# Side-chain replacements in a minibinder against a Methylobacterium SGNH esterase

The target is an SGNH hydrolase-type esterase domain-containing protein from Methylobacterium, and the binder is a helical design of 94 residues. All structures and binding outcomes here are computed, not measured.

Target sequence, possibly a single domain: MFLAGNSHAEIVGTALARWMPVVNGGIGGTSARGYAAQLDALVFGARAGTAVLFVGTNDILRRADPLSEATRSGFEAAAVRILDWLCAHADRVLVAAVPPLGPEAAAIRDPAAVDTYTAALRSLCEQRGRRFSCRFFDPFAGLRNGEPGLTTQAAPPDGVHLRDYDSVAAELAALMTVR

Starting binder: GKEEPRKLFAELQEELAEEMKKYAKKPGDKNFDFVYPYLKKFGASEKEIEKMRKKLKKVKNLEEAQKFTAEVFKLMFKKFKKQEDDDDDDDDDD

The binder docks mainly through helices 1 and 4. Its Phe9, Phe42, Met76, Phe77 and Phe80 gather around target Trp19, while Phe73 and Phe77 cover an alanine-rich target helix. Binder Leu16, Ala17 and Met20 meet target Thr177 and Val178. Binder Arg6, Gln13 and Gln66 hydrogen-bond to the target backbone, and Glu84 pairs with target Arg18.

Each candidate is built on the baseline, the best design so far. Residues belong to the binder unless marked as the target's.

## 1. p.Leu16Met + p.Phe77Val

Our calculations indicate that p.Leu16Met + p.Phe77Val strongly disfavors complex formation. In helix 1, Met16 keeps leucine's contact with target Thr177. In helix 4, Val77 still reaches target Trp19 and Asp166 but loses target Ala169 and Ala170, and Met76 leaves the tryptophan. Valine is probably too short to span this patch, although its effect is not isolated.

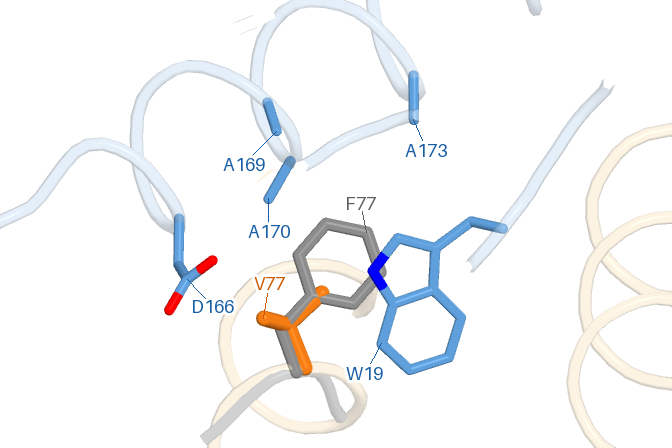
The p.Phe77Val site, with the old side chain in gray, the new in orange, and target Trp19, Asp166, Ala169, Ala170 and Ala173 in blue. The close-ups each come from a single predicted structure, whose polar contacts are dashed; the text goes by what most predictions agree on, which may be fewer bonds.

## 2. p.Arg6Tyr + p.Phe73Trp

If we introduce p.Arg6Tyr + p.Phe73Trp, we see much looser predicted binding. The hydrogen bond from position 6 shifts from the backbone of target Arg18 to that of target Ala17. Trp73 keeps target Ala170 and Ala173 but loses target Ala174. The larger ring may sit poorly on these alanines, though either replacement could be responsible.

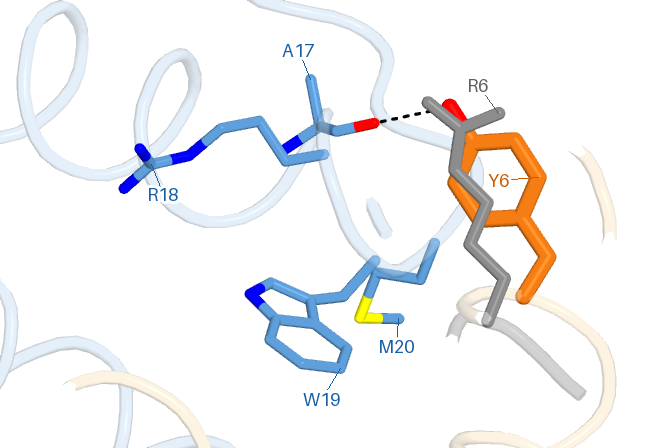
The p.Arg6Tyr site with target Ala17, Arg18, Trp19 and Met20.

## 3. p.Phe80Tyr + p.Glu84Asp

Following p.Phe80Tyr + p.Glu84Asp, the modelled complex is about equally stable, and the baseline stays. Tyr80 lies against target Arg18 and Trp19 as phenylalanine does. The shorter Asp84 gives up the salt bridge to that arginine, suggesting that this charge pair, late in helix 4, contributes little.

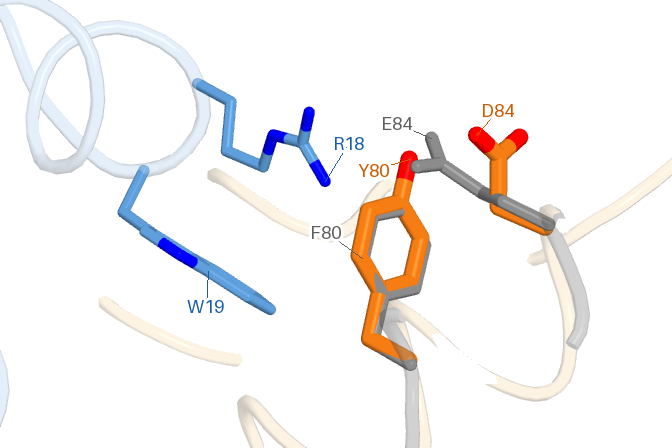
The p.Phe80Tyr + p.Glu84Asp sites with target Arg18 and Trp19.

## 4. p.Phe77Tyr + p.Phe80Tyr

Scoring of p.Phe77Tyr + p.Phe80Tyr places its predicted binding far below the baseline. Both rings keep their partners, so the contacts do not explain the drop. Since Tyr80 is tolerated in candidate 3, suspicion falls on Tyr77, whose hydroxyl may be costly to bury between target Trp19 and the neighbouring alanines.

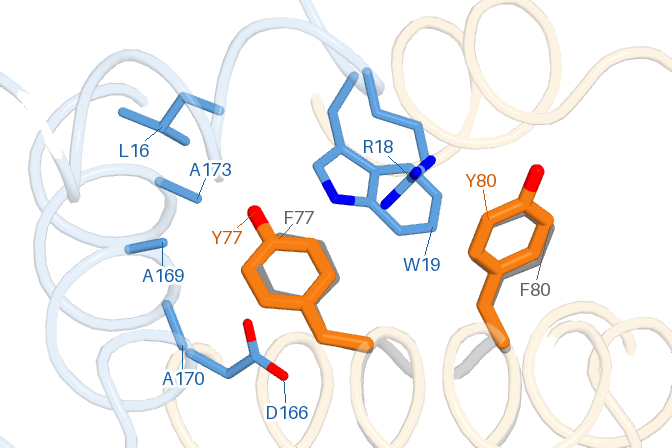
The p.Phe77Tyr + p.Phe80Tyr sites with target residues including Arg18, Trp19, Asp166, Ala169 and Ala170.

## 5. p.Pro5Lys + p.Glu84Lys

With p.Pro5Lys + p.Glu84Lys in place, the binder is predicted to roughly match the baseline, which is retained. Lys5, like proline, only grazes target Trp19. Lys84 reverses the charge and loses the bridge to target Arg18. That bridge again looks dispensable, although a new hydrogen bond from Gln13 to target Thr177 may compensate.

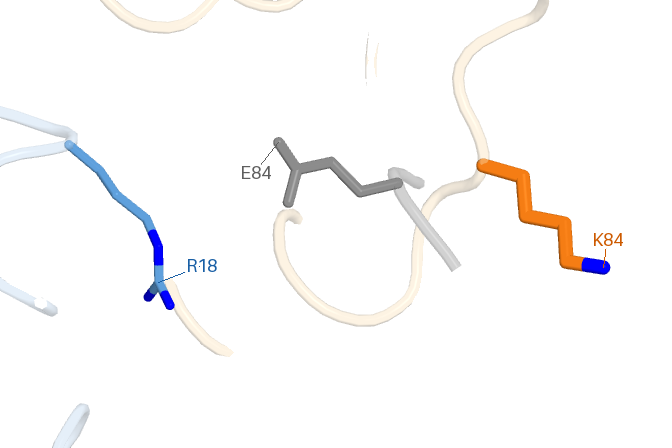
The p.Glu84Lys site with target Arg18.

## 6. p.Pro5Leu + p.Phe77Met

The computed binding outlook for p.Pro5Leu + p.Phe77Met is likely neutral, so neither is kept. Leu5 makes fuller contact with target Trp19 than proline does. Met77 loses target Asp166 but holds target Trp19, Ala169 and Ala170. A long, flexible, nonpolar chain seems able to cover ground that valine cannot.

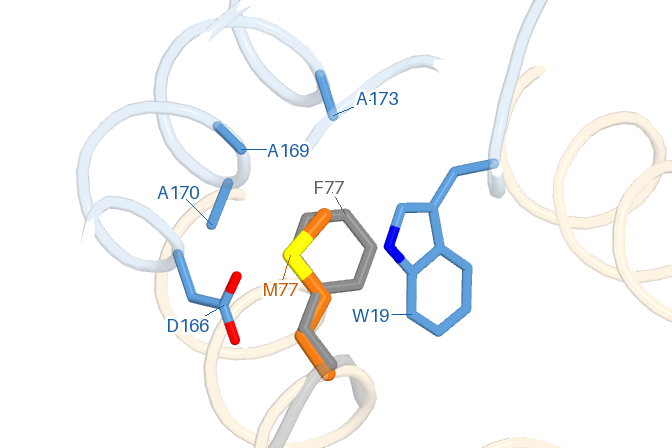
The p.Phe77Met site with target Trp19, Asp166, Ala169, Ala170 and Ala173.

## 7. p.Ala10Gln + p.Lys74Leu

Our calculations indicate that p.Ala10Gln + p.Lys74Leu favors complex formation, and this candidate becomes the baseline. Where Ala10 has no lasting contact, Gln10 brushes target Trp19, Met20 and Pro21. Leu74 keeps lysine's contact with target Ser167 and adds target Asp166. Leucine may fit the start of the target helix more snugly while glutamine extends the reach of helix 1, but their shares cannot be separated.

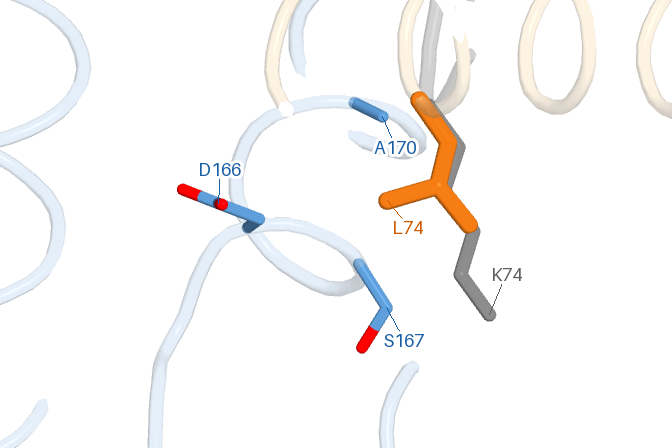
The p.Lys74Leu site with target Asp166, Ser167 and Ala170.

## 8. p.Gln66Ile + p.Phe80Ala

If we introduce p.Gln66Ile + p.Phe80Ala, we see tighter predicted binding, and both join Gln10 and Leu74 in the baseline. In candidate 7, Gln66 hydrogen-bonds to target Arg135 and touches target Val178. Ile66 trades that bond for nonpolar packing across target Ala174 and Val178. Ala80 releases target Arg18 but still meets target Trp19. The gain may come from a better hydrophobic match at 66, less bulk at 80, or both.

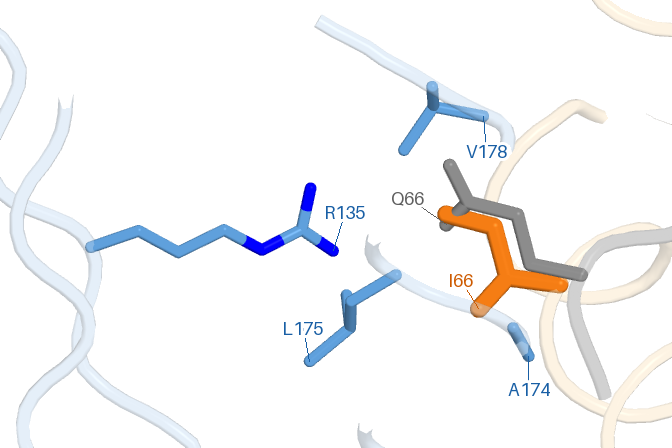
The p.Gln66Ile site with target Arg135, Ala174, Leu175 and Val178.

## 9. p.Ala70Ile + p.Phe73Glu

Following p.Ala70Ile + p.Phe73Glu, the modelled complex is far less stable. In the baseline, Ala70 skims the target helix and Phe73 covers target Ala170, Ala173, Ala174 and Thr177. The binder now docks differently, with Ile70 on target Gly29 and Leu61, and Glu73 paired with target Arg109. A carboxylate facing methyl groups, with extra bulk beside it, plausibly spoils the original fit.

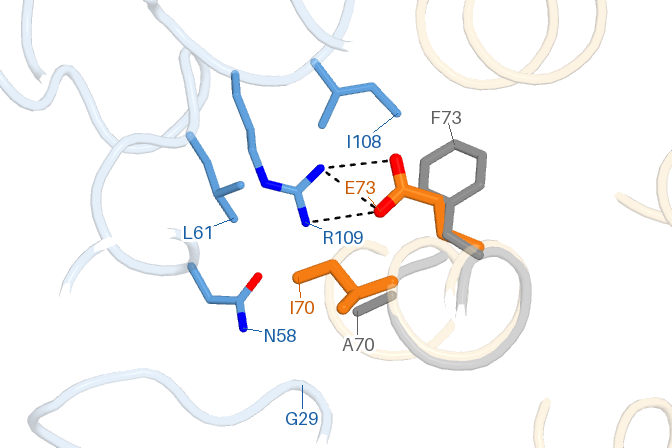
The p.Ala70Ile + p.Phe73Glu sites, with the old binder overlaid on the new pose, near target Gly29, Leu61 and Arg109.

## 10. p.Glu48Gln + p.Phe77Met

Scoring of p.Glu48Gln + p.Phe77Met places its predicted binding about level with the baseline, which stands. Position 48, in helix 3, has no persistent target partner in either form. Met77 retains the ring's contacts with target Trp19, Asp166, Ala169 and Ala170. Together with candidate 6, this suggests that nonpolar reach matters more here than aromaticity.

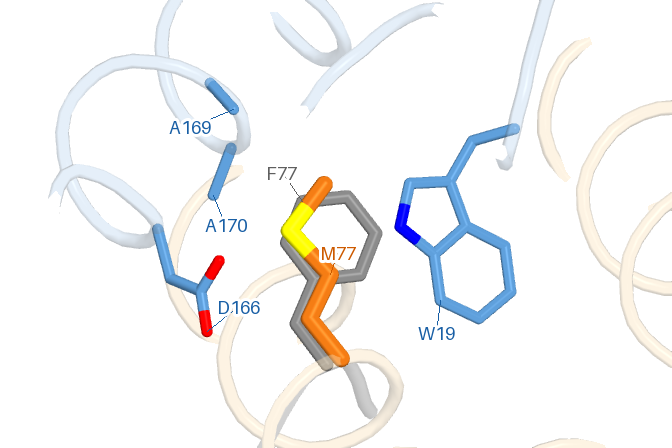
The p.Phe77Met site with target Trp19, Asp166, Ala169 and Ala170.

## 11. p.Leu16Ile + p.Thr69Val

With p.Leu16Ile + p.Thr69Val in place, the design is expected to bind about as well as the baseline, and neither is adopted. Ile16 still rests on target Thr177, and Val69 on target Ala174. Valine has nearly the shape of threonine, so the hydroxyl at 69 appears unnecessary.

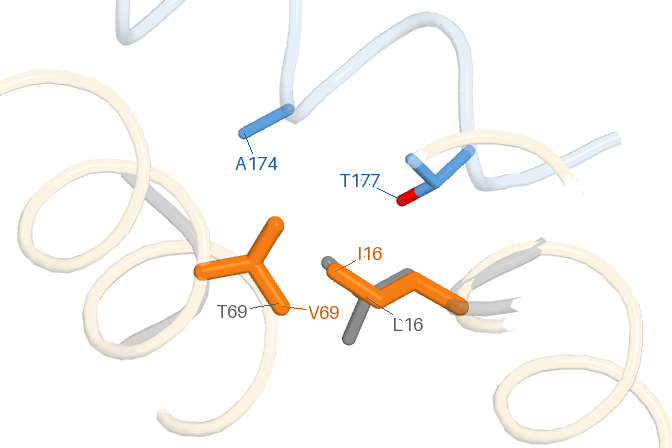
The p.Leu16Ile + p.Thr69Val sites with target Ala174 and Thr177.

## 12. p.Ile66Arg + p.Phe73Val

The computed binding outlook for p.Ile66Arg + p.Phe73Val is strongly negative. Arg66 keeps isoleucine's partners and adds target Leu175, but brings positive charge close to target Arg135. Val73 retains only target Ala170 from the stretch that phenylalanine covers. Repulsion and lost packing are both plausible causes.

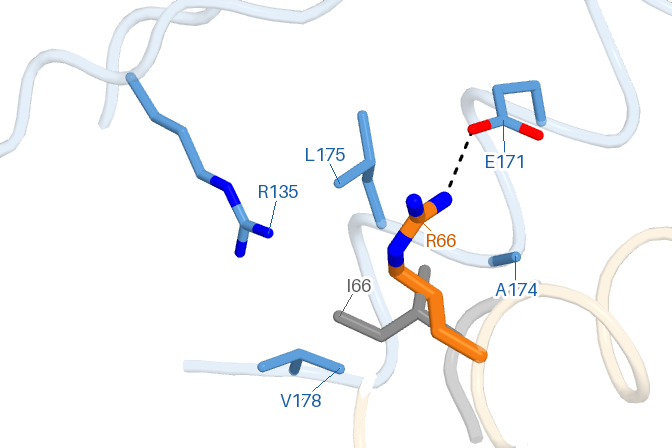
The p.Ile66Arg site with target Arg135, Glu171, Ala174, Leu175 and Val178.

## 13. p.Thr69Lys + p.Lys78Gln

Our calculations indicate that p.Thr69Lys + p.Lys78Gln heavily disfavors complex formation. The binder changes pose: instead of resting on target Ala174 like threonine, Lys69 pairs with target Glu171 and hydrogen-bonds to the backbone of target Pro139. Position 78 has no lasting contact before or after. The likelier cause is therefore a long, charged chain at 69, where a compact one fits.

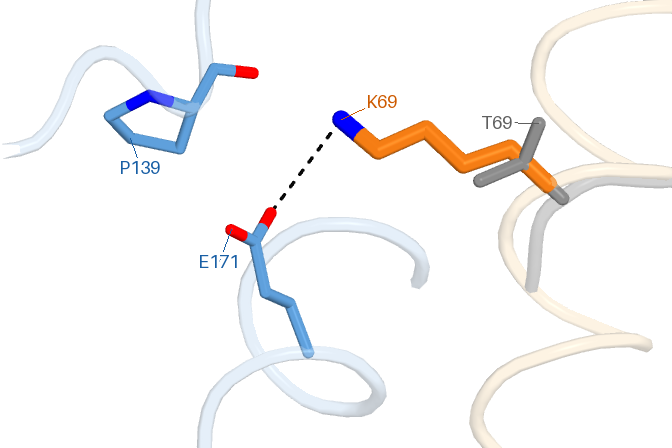
The p.Thr69Lys site, with the old binder overlaid on the new pose, near target Pro139 and Glu171.

## 14. p.Ala17Met + p.Phe42Leu

If we introduce p.Ala17Met + p.Phe42Leu, predicted binding holds about steady, and the baseline is unchanged. Binder Met17 touches target Thr177 as alanine does, finding no new partner. In helix 2, Leu42 loses the ring's contact with target Trp19. Both positions seem peripheral, unless their effects cancel.

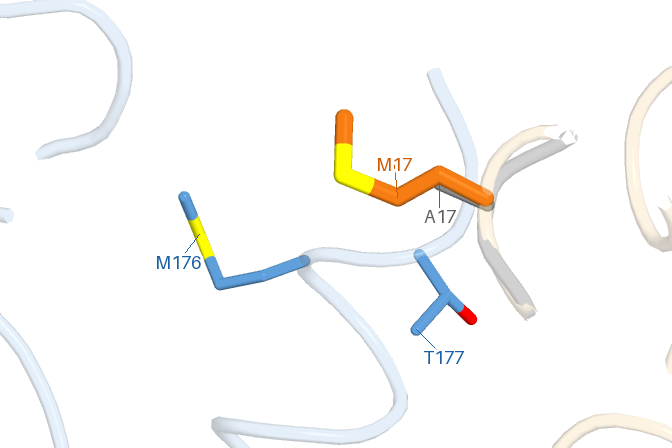
The p.Ala17Met site with target Met176 and Thr177.

## 15. p.Glu63Phe + p.Ile66Gln

Following p.Glu63Phe + p.Ile66Gln, the modelled complex is less stable. Phe63 forfeits glutamate's salt bridge to target Arg135 and finds no substitute. Returning to Gln66 exchanges target Ala174 for target Leu175, while Arg6 and Gln10 lose their hydrogen bonds to the target backbone. The result fits a preference for isoleucine at 66, but the missing bridge could equally account for it.

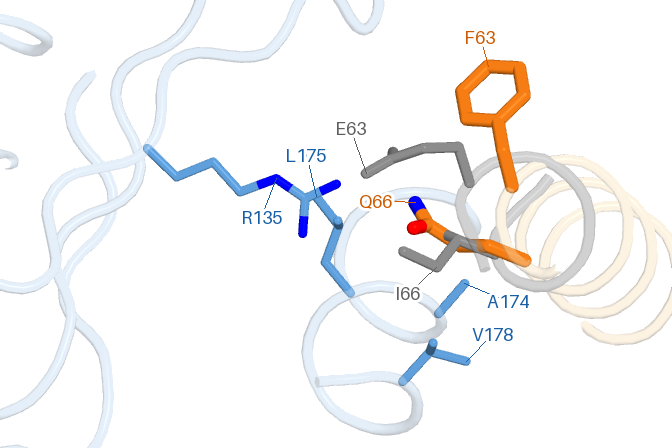
The p.Glu63Phe + p.Ile66Gln sites with target Arg135, Ala174, Leu175 and Val178.

## 16. p.Met20Phe + p.Ala70Pro

Scoring of p.Met20Phe + p.Ala70Pro places its predicted binding below the baseline. Binder Phe20 keeps target Val178 but loses target Thr177. Pro70 presses on target Glu171 and Ala174, which alanine only skims. Proline lacks a backbone amide hydrogen and may distort helix 4, though the reduced contact at 20 could also contribute.

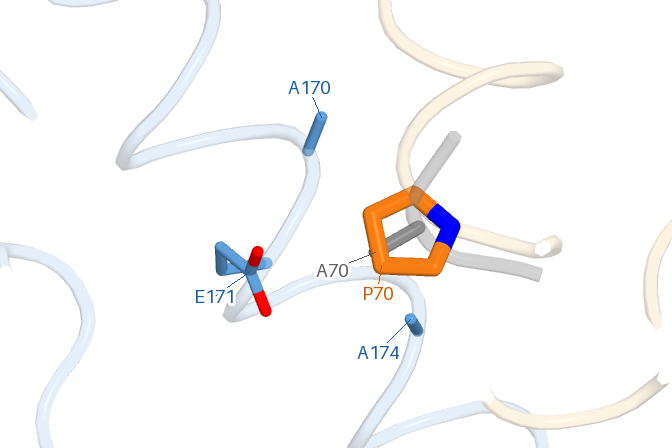
The p.Ala70Pro site with target Ala170, Glu171 and Ala174.

## The final design

Candidate 8 is the overall best. It carries p.Ala10Gln + p.Gln66Ile + p.Lys74Leu + p.Phe80Ala and is predicted to bind better than the start, with a confidently modelled interface.

Final binder: GKEEPRKLFQELQEELAEEMKKYAKKPGDKNFDFVYPYLKKFGASEKEIEKMRKKLKKVKNLEEAIKFTAEVFLLMFKKAKKQEDDDDDDDDDD

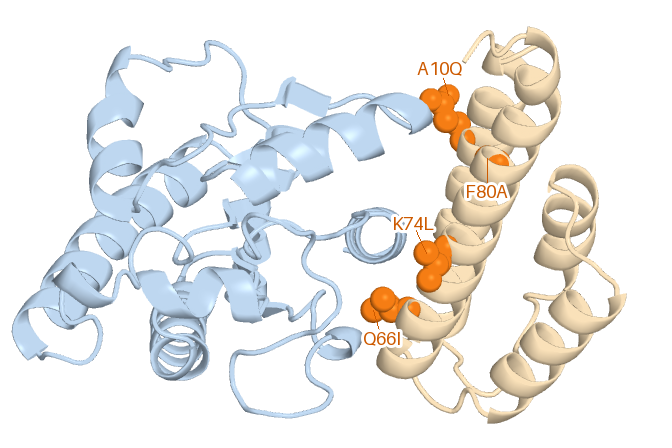
The whole final complex, with the target in pale blue, the binder in pale orange and the side chains that differ from the start as orange spheres.

## What this target wants from a binder

The predictions favor a largely nonpolar face of helix 4 laid across target Trp19 and the alanine-rich target helix. Because the replacements come in pairs, preferences at single positions are inferred. Positions 73 and 77 appear to carry the interface, with phenylalanine at 73 and phenylalanine or methionine at 77. Beside them, the models favor compact residues: threonine or valine at 69 and alanine at 70.

The predicted gains lie around this core, from Gln10 with Leu74 and from Ile66 with Ala80. In the final model, Phe9 also packs against target Trp19, while Arg6, Gln10 and Gln13 hydrogen-bond to the target backbone. The bridge from Glu63 to target Arg135 may be worth keeping, whereas the one from Glu84 seems optional. Positions 5, 17, 42, 48 and 80 also appear tolerant.

The predictions disfavor designs with valine at 73 or 77, tryptophan or glutamate at 73, tyrosine at 77, positive charge at 66 or 69, or isoleucine or proline at 70. New salt bridges that come with a different docking pose do not make up for losing the original nonpolar fit in these models.